# Editing a nanobody against a magnesium chelatase domain-containing protein

The starting design is a 118-residue nanobody modelled against a magnesium chelatase domain-containing protein from Bacilli, possibly just one domain of it. All structures and outcomes here are computed, with binding judged from predicted interfaces rather than measured.

Target sequence: KPTDVIIGEVGLTGEVRRVSRIEQRVMEAAKLGFKRAIIPERNIGGWNPPDDIEIIGVKNVAEALHKTLGG

Starting nanobody: EVQLVESGGGLVQPGGSLRLSCTASGMIFRINAMGWYRQAPGNQRELAATINSRGVTDYADSVKGRFTISRDKNTVYLQMNSLKPEDTAVYYCHLFDSIGEGYYLTYWGQGTQVTVSS

The two are predicted to dock like this:
């Protein structure tokens, strides 16, 4: 059962684009029991992430998958 | 619960071929991509090949021209030709599932060993 969720808009070339309502989306992921939210790098900052979920910023799907492997 | 079941690994001589397959089952929403990653002893898991829902493929430089990825619904295949000792690794099936509105989950198979040795 995965503990990582990837949040973002994934384009044809694998880019992970910024999304609206990132703070609410991350809070929902935390409530659902996910331990890490992998989000667009451009969504980092300007809001306070919940303490019970780790936030990792990425530019593309390849980087996101690498982060899920590394733990 | 999502499960990825891999098969097709084994021992093969240099220059030989193997065909890996992986079938995804369970609560899958919409397959965004499937693929194969590999991990040799002492190394990090690295991309070998992926194929997305539009049929766009991506290959590691080290396998281009030798490996071919294909997908039929929930099953992904990796045809591995002209195998070299450096292709020895555990090959892991990967599923990138789109669960709606910009949320994705990733799943990994248990791995299947490929050993290329004389």
């Amino acid at each position: 059962k995965p503990t990582d969720v990837i949040i973002g808009e994934v384009g044809l070339t694998g880019e992970v684009r910024r999304v609206s309502r990132i703070e609410q989306r991350v809070m929902e992921a935390a409530k659902l029991g996910f331990k890490r939210a992998i989000i667009p790098e451009r969504n980092i900052g300007g809001w306070n992430p919940p303490d019970d979920i780790e936030i990792i910023g990425v530019k593309n799907v390849a980087e996101a998958l690498h982060k899920t492997l590394g733990g | 619960e999502v499960q990825l079941v891999e098969s097709g690994g084994g021992l093969v001589q240099p220059g030989g071929s193997l065909r890996l397959s992986c079938t995804a089952s369970g609560m899958i929403f919409r397959i965004n991509a499937m693929g194969w990653y590999r991990q040799a002893p002492g190394n990090q898991r690295e991309l070998a090949a992926t194929i997305n829902s539009r049929g766009v493929t991506d290959y590691a430089d080290s396998v281009k021209g030798r490996f071919t990825i294909s997908r039929d619904k929930n099953t992904v295949y990796l045809q591995m030709n002209s195998l070299k000792p450096e292709d020895t690794a555990v090959y892991y099936c990967h599923l990138f599932d789109s669960i709606g509105e910009g949320y994705y989950l990733t799943y990994w198979g248990q791995g299947t060993q490929v050993t290329v040795s004389s």

Numbering runs sequentially along each chain, not by an antibody scheme. The binder's third variable loop, CDR3, lies along a target strand, where the backbones of its Gly102 and Tyr104 hydrogen-bond to the target's Gly8 and Ile6. The binder's Tyr37, Gln44, Arg45, His94, Thr106 and Trp108 rest against a target helix bearing Leu65, His66 and Leu69.

Each step edits the incumbent, the best binder design so far, and is compared with it.

## Step 1

Problem: What happens when CDR3 takes Phe96 to Trp, Tyr104 to Phe and Tyr107 to Leu?

Solution: The variant is expected to be a much weaker binder and is dropped. Originally, Phe96 contacts the target's Ile6, Val10 and Val61, Tyr104 covers its Ile6 and Val10, and Tyr107 meets its Pro2. The variant has no reliable pose. Tryptophan may crowd the site, but no single edit can be blamed.

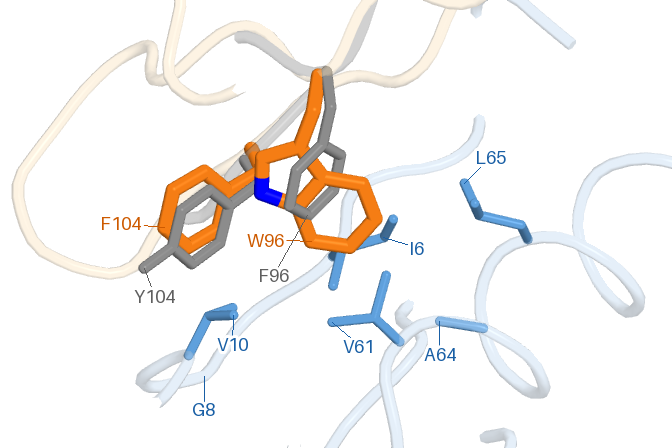
Phe96 to Trp and Tyr104 to Phe near the target's Ile6, Val10 and Val61, with old side chains gray, new ones orange and target residues blue. Dashes in these pictures mark polar contacts in a single prediction; the text goes by what most predictions agree on, which may be fewer bonds.

## Step 2

Problem: How does the design fare with Glu101 to Asp, Gly102 to Ser and Tyr104 to Ile in CDR3?

Solution: It is inferior by the score, so the incumbent stays. Asp101 replaces a backbone hydrogen bond to the target's Arg25 with a salt bridge, and Ser102 also bonds to that arginine. Ile104 keeps its backbone bond but stops packing against the target's Ile6 and Val10. The lost nonpolar contact may outweigh the polar gains.

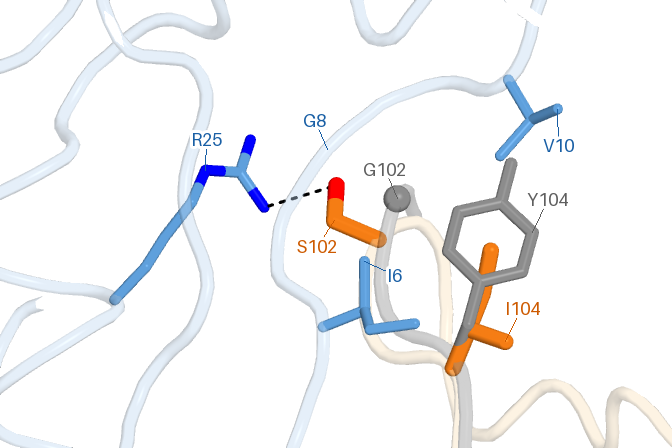
Tyr104 to Ile and Gly102 to Ser beside the target's Ile6, Gly8, Val10 and Arg25.

## Step 3

Problem: What does Gly102 to Phe do in CDR3?

Solution: The edit is expected to help, and the variant becomes the incumbent. Phe102 retains glycine's backbone bond to the target's Gly8 and adds a ring lying against its Gly8, Glu9, Val19 and Arg25. Covering surface that glycine cannot reach apparently more than repays the lost bond between the binder's Glu101 and the target's Arg25.

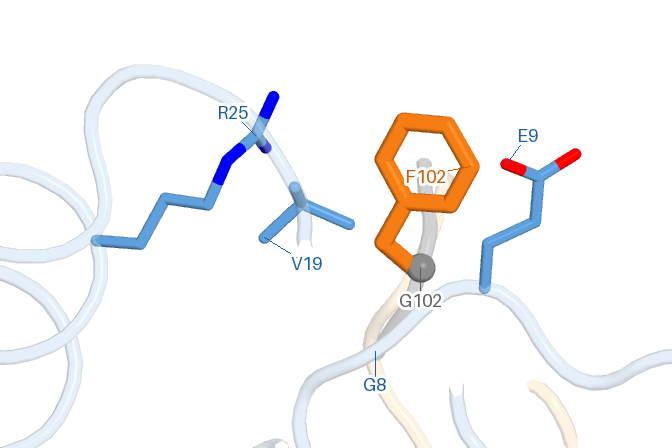
Gly102 to Phe among the target's Gly8, Glu9, Val19 and Arg25.

## Step 4

Problem: What follows from Phe96 to Tyr, Phe102 to Asn and Leu105 to Gly, all in CDR3?

Solution: The predicted effect is strongly negative, and the edits are discarded. No trustworthy pose emerges. Tyr96 brings a hydroxyl toward the target's nonpolar Ile6 and Val10, Asn102 gives up the newly added ring, and Gly105 removes a side chain that contacts the target's Pro2, Val5 and Phe34. Any of these could contribute.

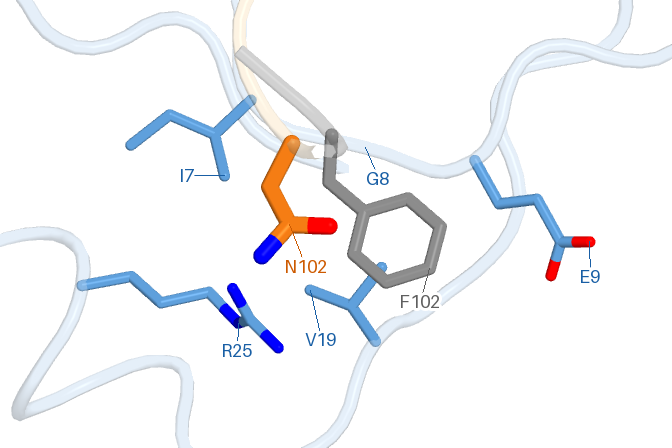
Phe102 to Asn, overlaid on the incumbent's pose, near the target's Gly8, Glu9, Val19 and Arg25.

## Step 5

Problem: How does Ser98 to Gln in CDR3 compare?

Solution: This variant is superior by the score and takes over as incumbent. Neither serine nor glutamine touches the target consistently, and the binder's Thr106 loses contact with the target's Thr68. The contacts do not explain the gain.

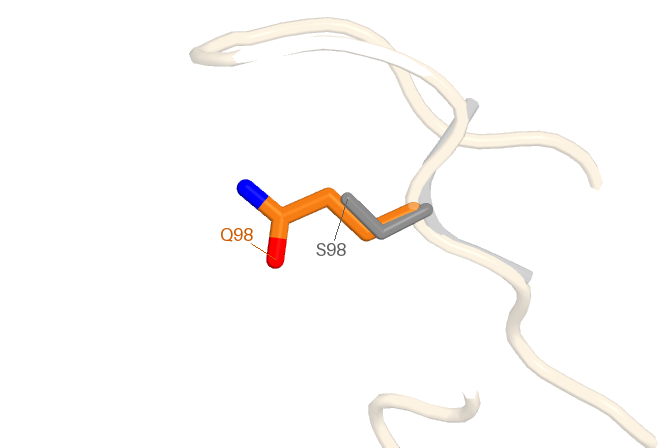
Ser98 to Gln, with no target residue close enough to draw.

## Step 6

Problem: What comes of Arg54 to Tyr in the second variable loop, CDR2?

Solution: The predicted effect is about neutral, so Arg54 stays. Arginine only grazes the target's Leu12, whereas tyrosine rests against it. Meanwhile, the binder's Gln44 loses a hydrogen bond to the target's His66. Reaching this loop leucine brings no clear benefit here.

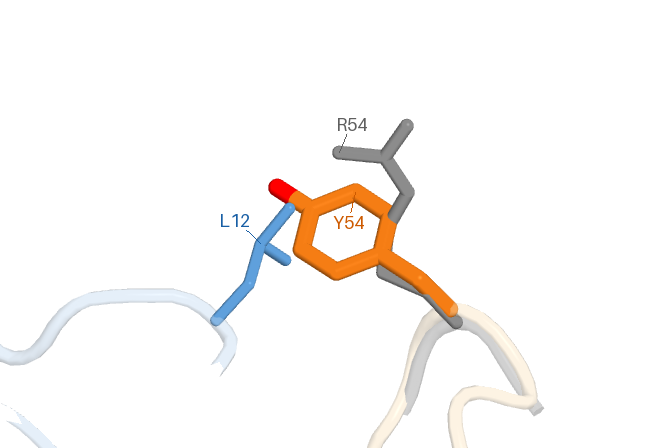
Arg54 to Tyr beside the target's Leu12.

## Step 7

Problem: With Gln98 in place, what is the effect of Phe102 to Gly?

Solution: The reversal is expected to hurt, and Phe102 is retained. Glycine preserves the backbone bond but gives up the packing against the target's Gly8, Glu9, Val19 and Arg25. The binder's Glu101 regains its bond to the target's Arg25, while its Tyr103 loses one to the target's Glu28. Together with step 3, this suggests that the ring itself is valuable.

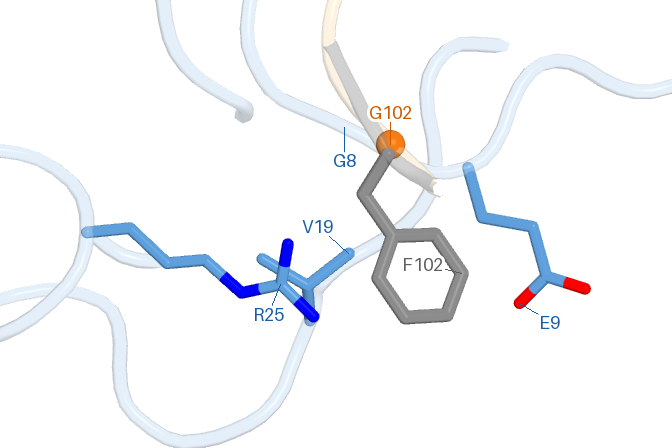
Phe102 to Gly near the target's Gly8, Glu9, Val19 and Arg25.

## Step 8

Problem: What does Tyr104 to Met do in CDR3?

Solution: The variant is far inferior by the score and is set aside. Like tyrosine, methionine makes the backbone bond to the target's Ile6 and contacts its Ile6 and Val10, so these contacts do not explain the drop. However, the binder's Phe96 loses the target's Val10 and its Phe102 stops packing against the target's Gly8. A rigid ring may support its neighbours better than a flexible chain.

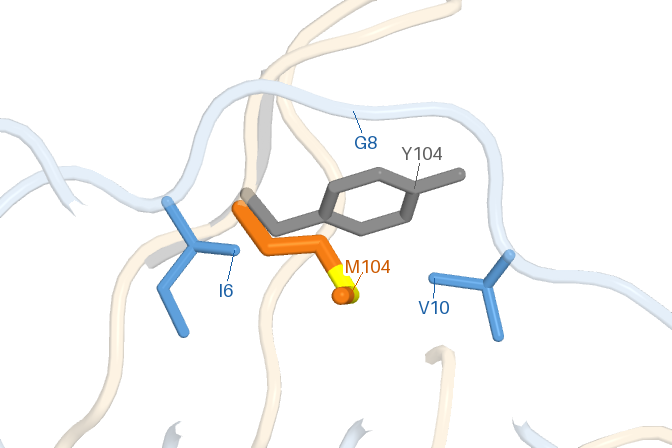
Tyr104 to Met beside the target's Ile6, Gly8 and Val10.

## Step 9

Problem: How does the design respond to Gln98 to Glu in CDR3?

Solution: It is roughly level by the score, and Gln98 remains. Neither side chain has a lasting target contact, which may be why the added charge matters little. Elsewhere, the binder's Thr106 regains the target's Thr68, while hydrogen bonds to the target's His66 and Glu28 disappear.

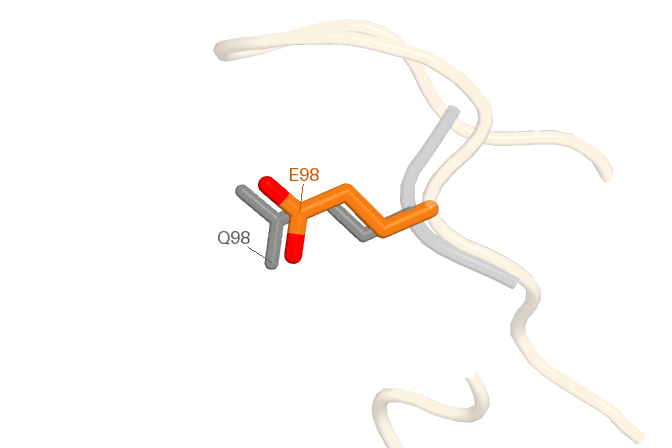
Gln98 to Glu, with no target residue within drawing range.

## Step 10

Problem: What happens with His94 to Leu, Phe102 to Gln and Tyr103 to Arg in CDR3?

Solution: A much weaker binder is expected, so the incumbent holds. Before the edits, His94 touches the target's Leu65, Phe102 covers the patch around its Val19, and Tyr103 contacts its Val5, Ile7, Arg25 and Glu28. Afterwards, the complex cannot be modelled confidently. Losing two rings and placing a positive charge near the target's Arg25 are possible causes, though neither is isolated.

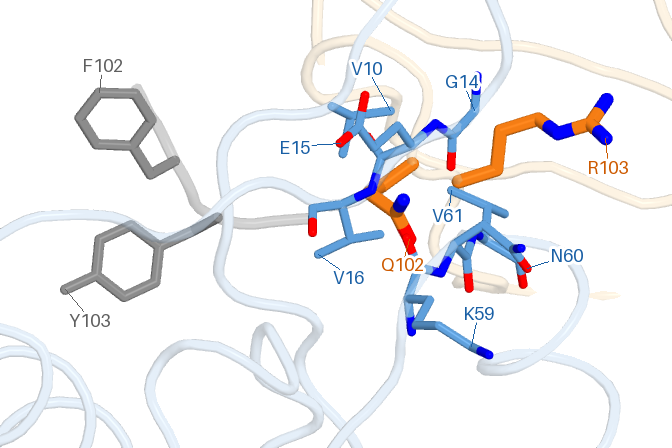
Phe102 to Gln and Tyr103 to Arg, overlaid on the incumbent's pose, with target residues including Val10, Gly14, Val16 and Val61.

## Step 11

Problem: What is the effect of Leu105 to His in CDR3?

Solution: The edit is expected to hurt badly and is rejected. Leucine sits against the target's nonpolar Pro2, Val5 and Phe34. Histidine keeps only the Pro2 packing and instead hydrogen-bonds to the target backbone at Lys1, Pro2 and Asp4. The binder's Tyr107 also loses the target's Pro2. Polar bonds, which must compete with water, seem a poor exchange for filling this hydrophobic patch.

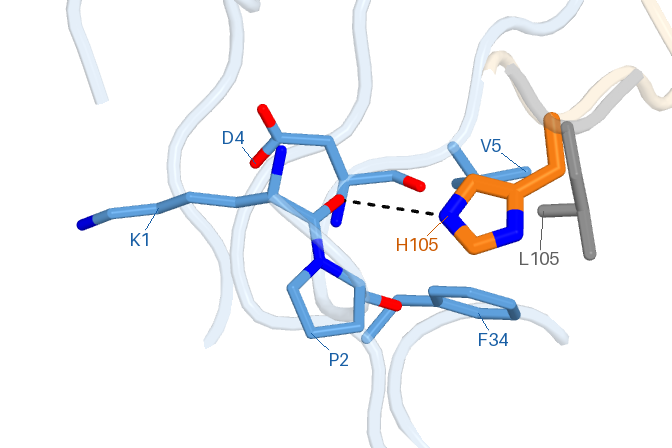
Leu105 to His among the target's Lys1, Pro2, Asp4, Val5 and Phe34.

## Step 12

Problem: How does Asn52 to Phe in CDR2 fare?

Solution: The predicted effect is negative, and Asn52 stays. Asparagine just brushes the target's Leu12, while phenylalanine reaches its Gly14 and Val61. The binder's Arg54 and Tyr37 also gain contacts, with the target's Leu12 and Ala62 respectively, though the bond to its His66 goes. These mostly added contacts leave the decline unexplained.

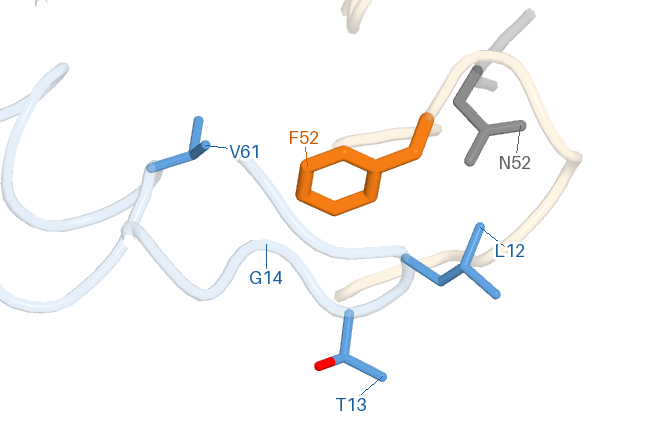
Asn52 to Phe near the target's Leu12, Gly14 and Val61.

## Step 13

Problem: What follows from Tyr104 to Val in CDR3?

Solution: This variant is expected to be a far weaker binder and is not kept. Valine maintains the backbone bond but loses tyrosine's packing against the target's Ile6 and Val10. As in step 8, the binder's Phe102 stops packing against the target's Gly8. Although valine generally suits strands, it apparently cannot replace the ring here.

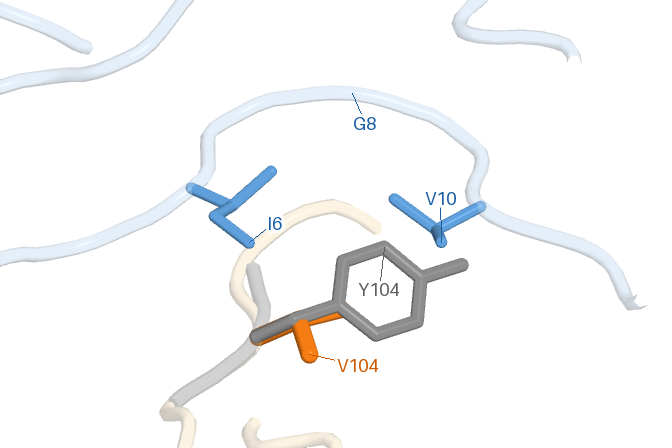
Tyr104 to Val beside the target's Ile6, Gly8 and Val10.

## Step 14

Problem: What comes of Arg54 to Val in CDR2, with Phe96 to Leu and Thr106 to Val in CDR3?

Solution: The result is expected to be a stronger binder and becomes the incumbent. Val54 settles against the target's Leu12, which arginine only grazes. Leu96 keeps the target's Val61 but releases its Ile6 and Val10. Val106 adds the target's Thr68 to its existing Leu65 contact, and the binder's Trp108 gains a hydrogen bond to that threonine. Compact nonpolar side chains may fit these surfaces better, but the credit belongs to the set.

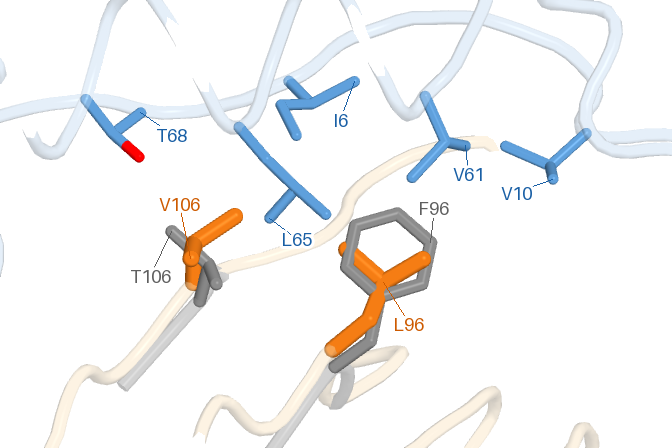
Thr106 to Val and Phe96 to Leu near the target's Ile6, Val10, Val61, Leu65 and Thr68.

## Step 15

Problem: What does Tyr104 to Ala do to the new incumbent?

Solution: Its predicted effect is strongly negative, so Tyr104 remains. The backbone bond survives, but a methyl group no longer covers the target's Ile6 and Val10. With no contacts changing elsewhere, this is the clearest sign that the tyrosine side chain matters in its own right.

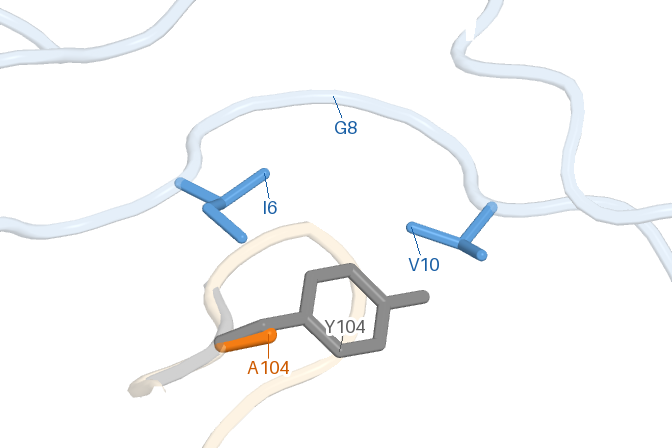
Tyr104 to Ala beside the target's Ile6, Gly8 and Val10.

## Step 16

Problem: How does Tyr103 to Glu in CDR3 compare?

Solution: It is expected to make little difference, and the incumbent is unchanged. Tyrosine lies against the target's Ile7 and Arg25 and hydrogen-bonds to its Glu28. Glutamate only skims the target's Val5, Ile6 and Arg25. Attraction to the arginine might compensate, but no salt bridge appears, so the tyrosine's contacts may simply be dispensable.

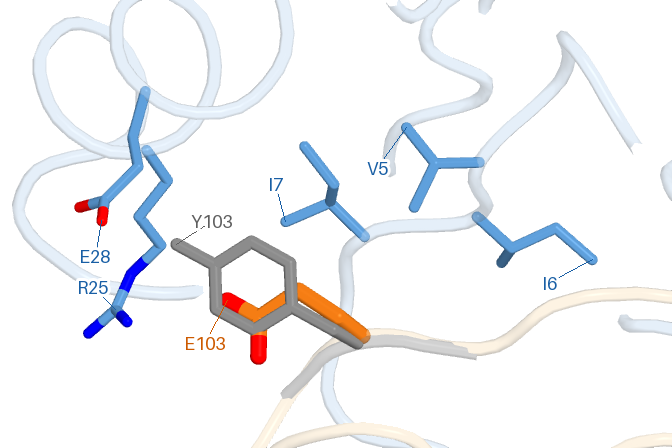
Tyr103 to Glu near the target's Val5, Ile7, Arg25 and Glu28.

## Step 17

Problem: What happens with Val54 to Phe in CDR2, plus Phe102 to Met and Leu105 to Tyr in CDR3?

Solution: The combination is far inferior by the score and is dropped. Phe54 still touches the target's Leu12, and Tyr105 still meets its Pro2, Val5 and Phe34. Met102 keeps the target's Gly8 and Val19 but loses its Glu9 and Arg25. That loss may matter, as may tyrosine's bulk in leucine's place, but these effects cannot be separated.

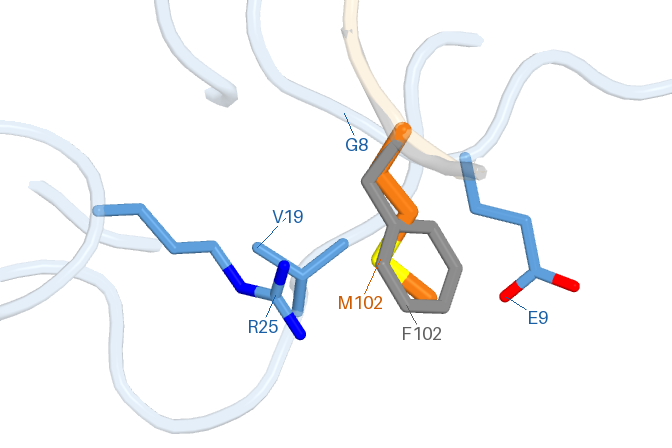
Phe102 to Met among the target's Gly8, Glu9, Val19 and Arg25.

## The best design and what the target wants

The best design comes from step 14. It carries Arg54 to Val, Phe96 to Leu, Ser98 to Gln, Gly102 to Phe and Thr106 to Val. It has a confidently modelled interface and is expected to be a much stronger binder than the start.

Final sequence: EVQLVESGGGLVQPGGSLRLSCTASGMIFRINAMGWYRQAPGNQRELAATINSVGVTDYADSVKGRFTISRDKNTVYLQMNSLKPEDTAVYYCHLLDQIGEFYYLVYWGQGTQVTVSS

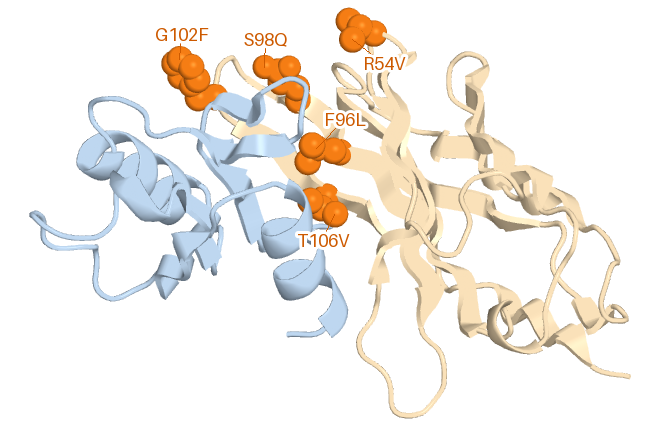
The whole final complex, with the target pale blue, the binder pale orange and side chains that differ from the start as orange spheres.

The predictions favor a CDR3 that pairs its backbone with the target's Ile6 and Gly8 and covers the surrounding surface with well-fitted side chains. Binder position 102 does best with phenylalanine, spanning the target's Gly8, Glu9, Val19 and Arg25. Position 104 favors tyrosine over the target's Ile6 and Val10, and position 105 favors leucine against its Pro2, Val5 and Phe34.

The binder's Val54, Leu96 and Val106 are favored as a group, meeting the target's Leu12 and its helix at Val61, Leu65 and Thr68. The binder's Tyr37, Arg45, His94 and Trp108 also rest on that helix. Position 98 prefers glutamine or glutamate to serine for no visible reason, and position 103 tolerates glutamate.

The predictions argue against glycine at binder position 102, methionine or small aliphatic residues at 104, histidine at 105 and phenylalanine at 52. Above all, they discourage trading the nonpolar packing of CDR3 for extra polar bonds.